# Fitting a nanobody to a bacterial lysozyme inhibitor domain

A surface of β-strands and short loops, rich in asparagine, glutamine, serine and glycine, poses an awkward chemical problem. Its polar groups give up water when a binder covers them and need new hydrogen-bond partners, while its scattered hydrophobic groups call for a close fit. The site studied here was of this kind, on the C-type lysozyme inhibitor domain-containing protein from Robbsia andropogonis.

Target sequence: MRHGSNARDHHAAAKSLTVPQIQVWTQNTIRYQCDGRKSLTVHYSNAKNEQSFALLNVKDRDMLFVNVSAASGSKYVAGQYSWWTKGPQGTLRDDFAGDNGTDLLTNCKAQQ

Starting nanobody: EVQLVESGGGLVQAGGSLRLSCVASGITSNRIMMAWYRQPPGNERDWVATILLSVPSYADSVKGRFTVSRDNAKNTLYLQMNSLEPEDTATYYCWDFQDNIWGQGTLVTVSS

Backbone model:
């Protein structure tokens, strides 16, 4: 495999998903330390339209989660995955894995 | 140095309402996450509600009855407690994630 291709060649810049209809008014990042010496960084965004988002890495892919209704705490979902928080603690799950879903990250505690 | 001071506790009859306030002083930036906890007499401290940026979340036992909110201009976190039950009797504490600081607590007693 070759590396080091000429960066001045015409590269169409990779375009980010841009949604100008949704204005974000607050953002911040929280790092979590989870069981098994694992960590997770979550980028939270709150929009003026009352939607809330969490951007985090799942299985080496950055995925945009959307806040949904939950009986307790805050739940964010993307496809089959859920990020569920109660105060400074959270759990990342694959809700489609196995019979009842599988925890991917457990006991994640927000770090200052 | 950040300091948190709770107020608004007191004696109230079941079915009544109270509004707790937590004034933050010594802060230099908006708080990322703040929360209310409560410690019933003779019991452990329990999570009640969190506001993360502007997104509230609640423990199941208080959802629908309690509302957390924040006024960034006054650096004040609020907990509106409605339909109070004797089981809500506790010392209520304000917590700031960034500096891991607790207030002194404010006692709420709900009589039958």
């Amino acid at each position: 495999m070759r590396h080091g291709s000429n960066a001045r060649d015409h590269h169409a810049a990779a375009k980010s998903l841009t949604v100008p209809q949704i204005q974000v008014w607050t953002q911040n990042t929280i790092r979590y330390q989870c069981d098994g010496r694992k960590s997770l960084t979550v980028h939270y965004s709150n929009a003026k339209n009352e939607q809330s988002f969490a951007l985090l890495n799942v299985k080496d892919r950055d995925m945009l989660f959307v806040n949904v209704s939950a009986a307790s705490g805050s739940k964010y979902v993307a496809g089959q995955y859920s990020w569920w928080t109660k105060g400074p603690q959270g759990t990342l799950r694959d809700d489609f894995a196995g019979d009842n879903g599988t925890d991917l990250l457990t006991n994640c505690k927000a770090q200052q | 140095e950040v300091q948190l001071v709770e107020s608004g506790g007191g004696l109230v009859q079941a079915g009544g309402s109270l509004r707790l306030s937590c004034v933050a002083s010594g802060i230099t930036s908006n708080r990322i996450m703040m929360a209310w906890y409560r410690q019933p007499p003779g019991n452990e401290r329990d999570w009640v509600a969190t506001i993360l940026l502007s997104v509230p979340s609640y423990a199941d036992s208080v959802k629908g009855r309690f509302t957390v909110s924040r006024d960034n201009a006054k650096n004040t976190l609020y907990l509106q407690m409605n339909s109070l039950e004797p089981e809500d009797t506790a010392t209520y504490y304000c917590w700031d994630f960034q500096d891991n600081i607790w207030g002194q607590g404010t006692l709420v007693t709900v009589s039958s």

All structures and changes in binding came from computation, with nothing measured experimentally. Residues are numbered sequentially along each chain, rather than by an antibody scheme. Each mutant was compared with its parent, the best design up to that point.

In the starting model, the nanobody's CDR2 lay against target strand residues including Y44 and N46, and met the target backbone at G73. CDR1 touched target N28, I30 and P88, while CDR3 reached P88 and the target's C-terminal tail. Framework residues also took part.

## 1. N100D

N100D, in CDR3, improved predicted binding and was carried forward. The asparagine only grazed target Q112, as did the aspartate. The substitution added a negative charge with little change in shape, so a longer-range electrostatic effect is possible, but the contacts did not explain the gain.

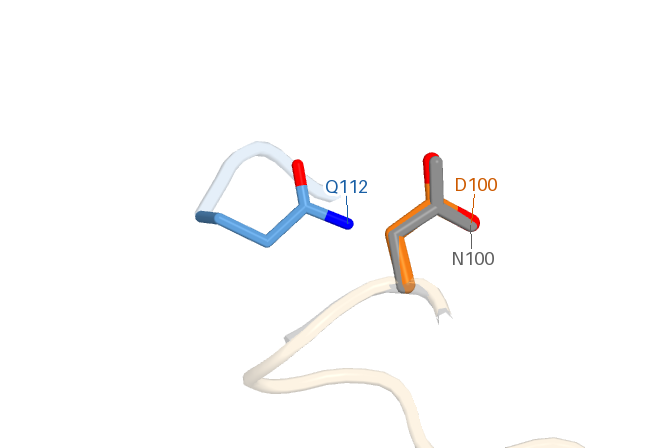
N100D beside target Q112, with the old side chain in gray, the new one in orange and the target in blue. These views use one predicted model apiece and draw its polar contacts as dashes; the text follows the consensus of the predictions, so the two can differ.

## 2. V55T

The CDR2 substitution V55T was predicted to be advantageous and joined N100D in the parent. Valine had made only glancing contact with target N46, S52 and S74. Threonine, which has a hydroxyl in place of one methyl, hydrogen-bonded to N46 and S52. Satisfying these polar groups without adding bulk probably outweighed the loss of contact between binder L53 and target N28.

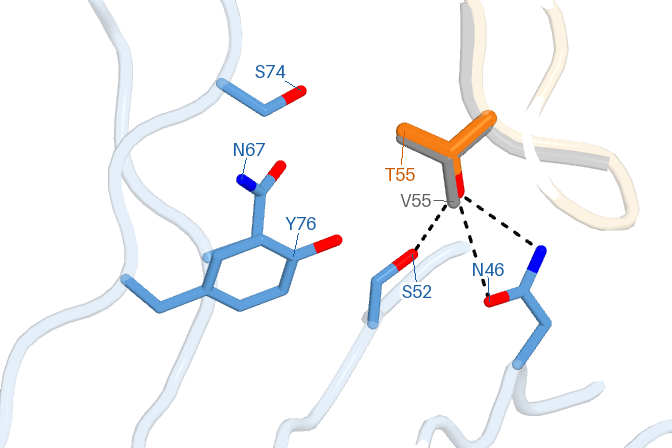
V55T among target N46, S52, N67, S74 and Y76.

## 3. Q98H

Predicted binding was reduced by Q98H, so this CDR3 position kept its glutamine. Both the flexible amide and the imidazole ring merely brushed target Q112, leaving no evident structural reason for the decline.

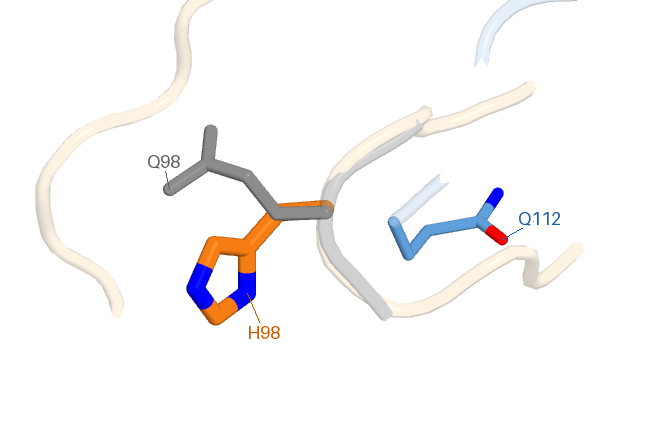
Q98H next to target Q112.

## 4. F97L

F97L, also in CDR3, was predicted to be severely damaging and was dropped. In the parent, phenylalanine rested against target I30, A110, Q111 and Q112, with a backbone hydrogen bond to Q112. Leucine retained only A110, suggesting that the broad ring was needed to span strand and tail.

Other contacts shifted too. Binder L53 exchanged target Y44 and N46 for N28, and binder S54 lost its hydrogen bond to N46. New contacts from binder L52 to target I30, and from binder K63 to the backbone of target A71, evidently did not compensate.

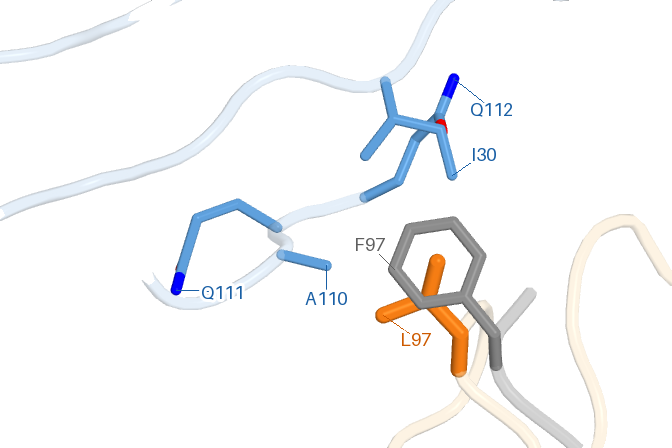
F97L with target I30, A110, Q111 and Q112.

## 5. L53I

L53I in CDR2 greatly reduced predicted binding, and leucine stayed. It had fitted against target T26, Q27, Y44 and N46. Isoleucine kept T26 and N46 and reached N28, but lost Q27 and Y44, while binder F97 parted from target I30. These isomers differ in where they branch, so shape probably mattered more than hydrophobicity alone.

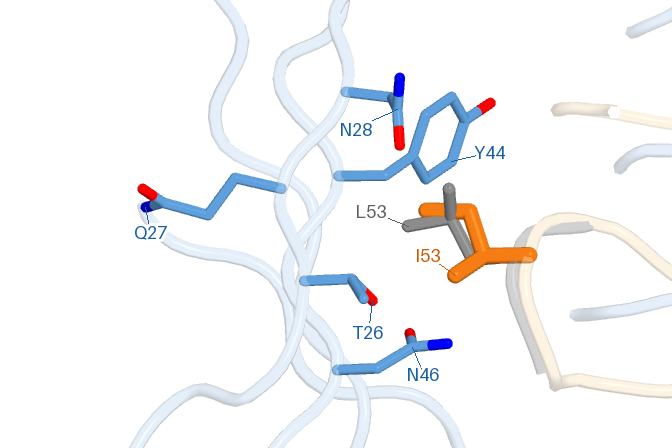
L53I with target T26, Q27, N28, Y44 and N46.

## 6. Y58R

Y58R left predicted binding essentially unchanged and was not adopted. This CDR2 residue hydrogen-bonded to target G73, backbone to backbone, and arginine preserved the bond. An interaction made by main-chain atoms can survive a very different side chain, which likely explains the tolerance.

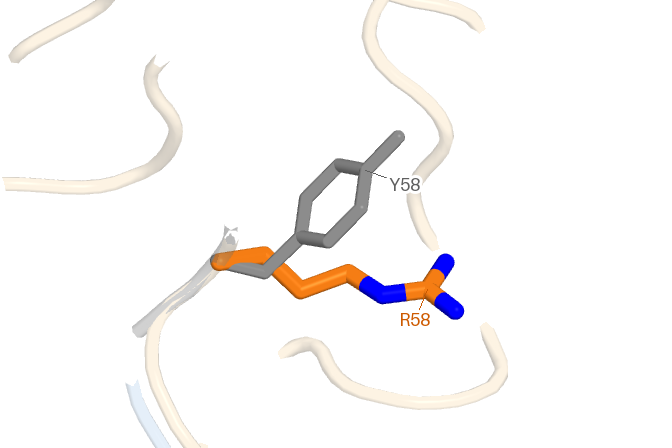
Y58R, with no target residue near enough to be drawn.

## 7. L52K

The CDR2 mutant L52K showed sharply reduced predicted binding and was discarded. Leucine had lain against the ring of target Y44, whereas the lysine mutant could not be placed reliably on the target. The cost of burying a charge at a hydrophobic contact is a plausible cause, though there were no dependable new contacts to examine.

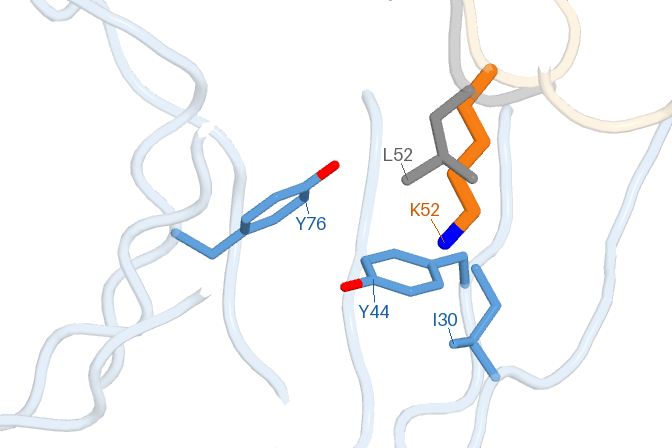
L52K laid onto the parent's pose, near target I30, Y44 and Y76.

## 8. L53F

L53F was predicted to be highly damaging, and the parent again kept leucine. Phenylalanine touched target T26 and N28 but gave up Q27, Y44 and N46. Binder I32 also lost target I30, and the hydrogen bond from binder S54 to target N46 disappeared. The larger, rigid ring apparently could not fit where leucine did.

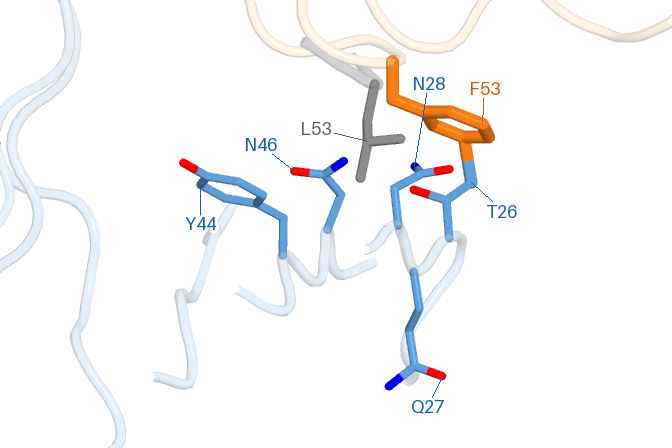
L53F amid target T26, Q27, N28, Y44 and N46.

## 9. S54Y

S54Y in CDR2 was predicted to be tolerated, with no clear gain, so the parent stood. Serine's hydrogen bond to target N46 gave way to tyrosine packing against target T26. The new contact may have roughly repaid the lost one: an unchanged outcome can conceal changed chemistry.

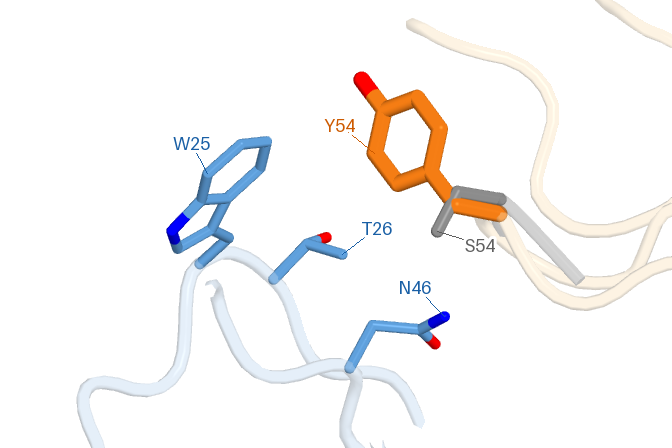
S54Y beside target W25, T26 and N46.

## 10. L53T

With L53T, predicted binding was reduced, and the mutant was set aside. Threonine kept target T26 and hydrogen-bonded to N28, but lacked leucine's contacts with Q27, Y44 and N46. Binder S54 lost its bond to target N46, and binder F97 its contact with target I30. The new hydrogen bond may explain why the penalty was milder than for isoleucine or phenylalanine.

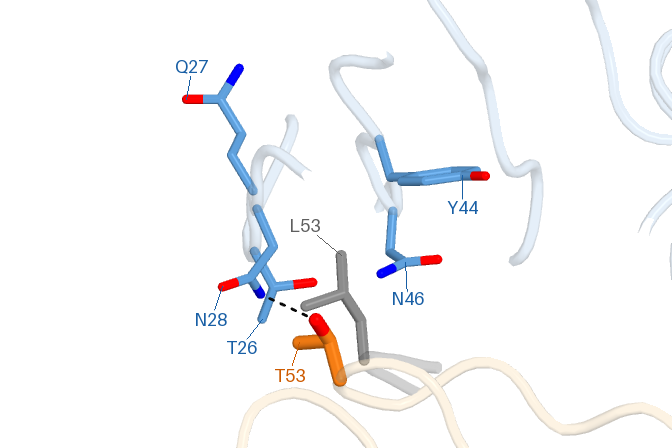
L53T with target T26, Q27, N28, Y44 and N46.

## 11. M33L

In CDR1, M33L reduced predicted binding substantially and was not kept. Methionine had pressed against target P88. Leucine lost that contact and only skimmed target I30, while binder L53 separated from target T26. Although similar in volume, leucine is shorter and branched, and it probably lacked the reach to meet the proline ring.

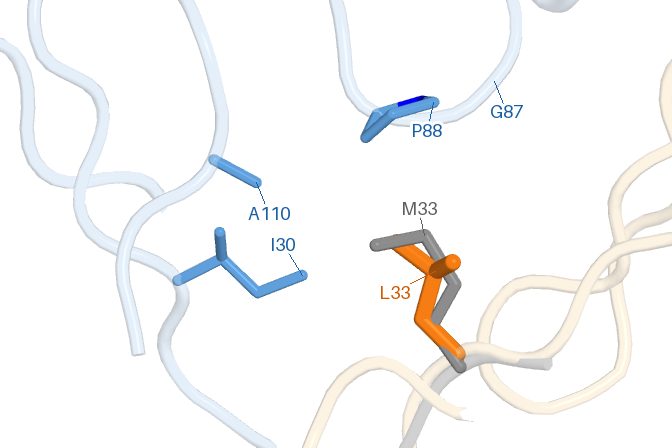
M33L near target I30, G87, P88 and A110.

## 12. I32Y

The neighbouring substitution I32Y was predicted to be damaging, so isoleucine remained. Both side chains contacted target N28 and I30, but in the mutant binder F97 no longer met I30. The bulkier tyrosine may have disturbed the way CDR1 and CDR3 shared that residue.

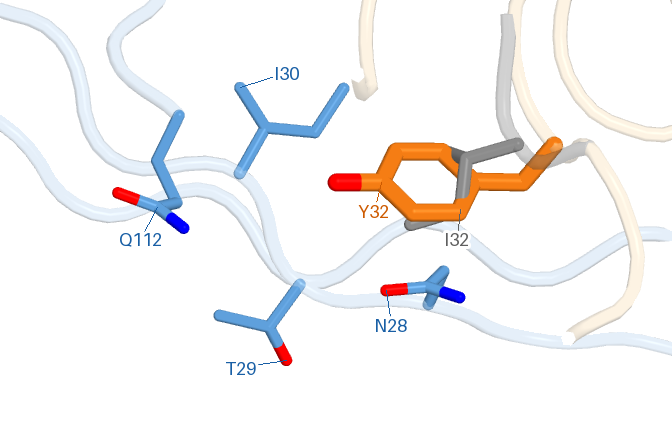
I32Y with target N28, T29, I30 and Q112.

## 13. T55S

Predicted binding was greatly reduced by T55S, and threonine was retained. Serine still hydrogen-bonded to target N46 and S52, so the contacts did not account for the loss. Threonine's methyl may fill space or help orient the hydroxyl. Since valine was also less favorable, this position appeared to need both the branch and the hydroxyl.

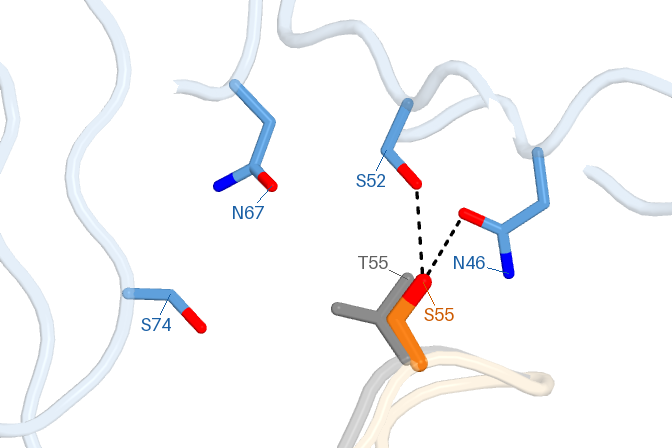
T55S among target N46, S52, N67 and S74.

## 14. S54L

S54L improved predicted binding and gave a new parent. Where serine had hydrogen-bonded to target N46, leucine nestled against W25, T26 and N46 and made a backbone hydrogen bond to N46. Next door, binder L53 traded target N46 for N28. Unlike tyrosine, leucine added packing while preserving a polar link to N46, which probably made the difference.

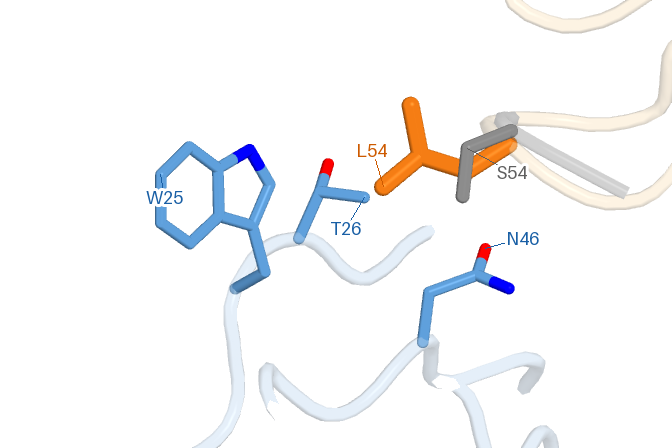
S54L beside target W25, T26 and N46.

## 15. M33A

M33A was predicted to be severely damaging and was rejected. The parent's methionine contacted target P88, but no trustworthy binding arrangement emerged for the mutant. Alanine's lone methyl was presumably too short to replace that contact.

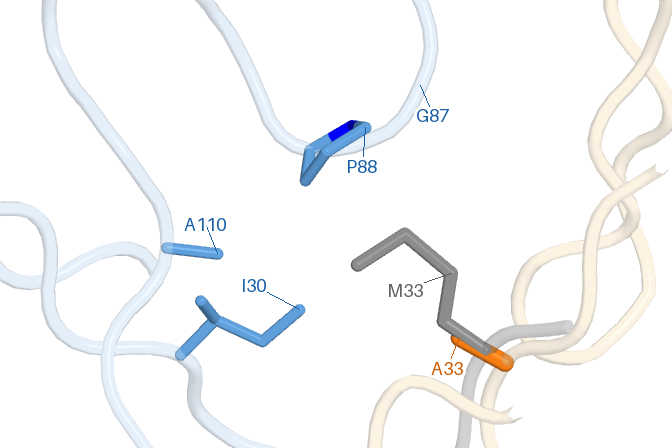
M33A laid onto the parent's pose, near target I30, G87, P88 and A110.

## 16. W95S

W95S in CDR3 strongly reduced predicted binding, so tryptophan stayed. It too had rested on target P88, and with serine the nanobody's position became uncertain. Aromatic faces pair well with proline rings, and a small polar side chain probably offered no equivalent surface.

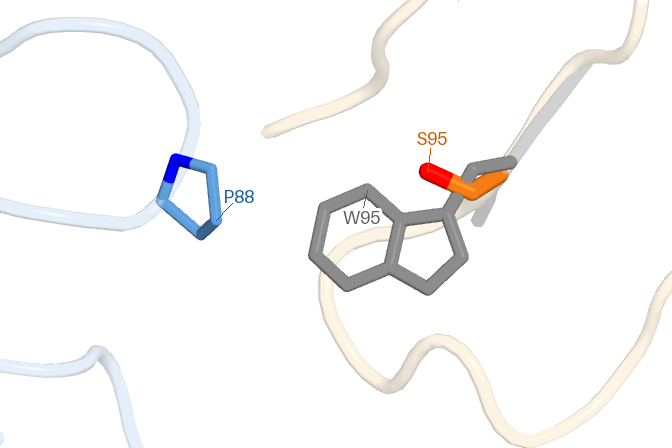
W95S next to target P88.

## 17. M33V

Predicted binding was much reduced with M33V, leaving the parent in place. This mutant also lacked a reliable bound structure to compare with methionine's contact on target P88. Taken with leucine and alanine, valine suggested that the position depended on a long, flexible chain as well as on hydrophobic character.

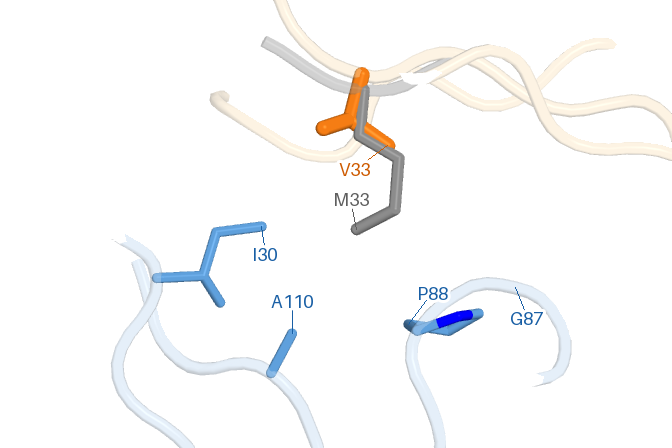
M33V laid onto the parent's pose, with target I30, G87, P88 and A110.

## The final design and what the target wants

The best design was S54L+V55T+N100D. Its predicted binding was greatly improved over the starting nanobody, and its interface was modelled with confidence.

Final sequence: EVQLVESGGGLVQAGGSLRLSCVASGITSNRIMMAWYRQPPGNERDWVATILLLTPSYADSVKGRFTVSRDNAKNTLYLQMNSLEPEDTATYYCWDFQDDIWGQGTLVTVSS

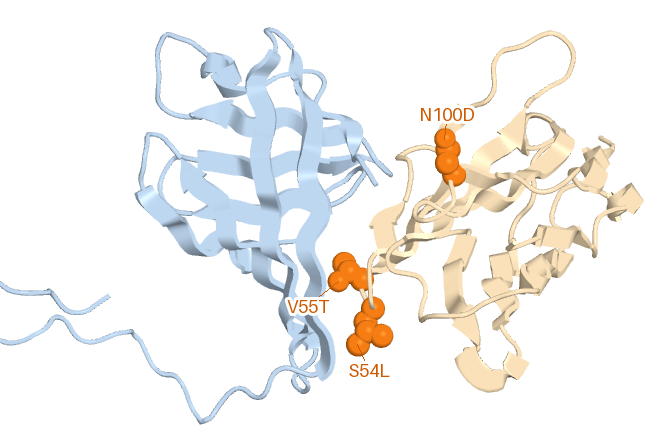
The final complex, with the target in pale blue, the binder in pale orange and the side chains of S54L+V55T+N100D as orange spheres.

The predictions favored closely fitted hydrophobic side chains at the main contacts. Target P88 was best served by the binder's long M33 and aromatic W95, and target I30 and the C-terminal tail by the ring of binder F97. Binder L52 and L53 covered target Y44, a contact lost by every replacement tried at position 53. At binder position 32, isoleucine was preferred to the larger tyrosine.

Around target N46, the predictions favored packing combined with hydrogen bonding: leucine at binder position 54, reaching target W25 and T26, and threonine at 55, bonding to target N46 and S52. Aspartate was preferred at binder position 100 and glutamine at 98, for unclear reasons, while position 58 bonded through its backbone and tolerated arginine.

The changes to avoid, by these predictions, were shortening binder residues 33, 95 or 97, placing lysine at 52, and reshaping 53. Even the conservative-looking L53I, M33L and T55S carried large predicted penalties, so chemical similarity was a poor guide to fit on this surface.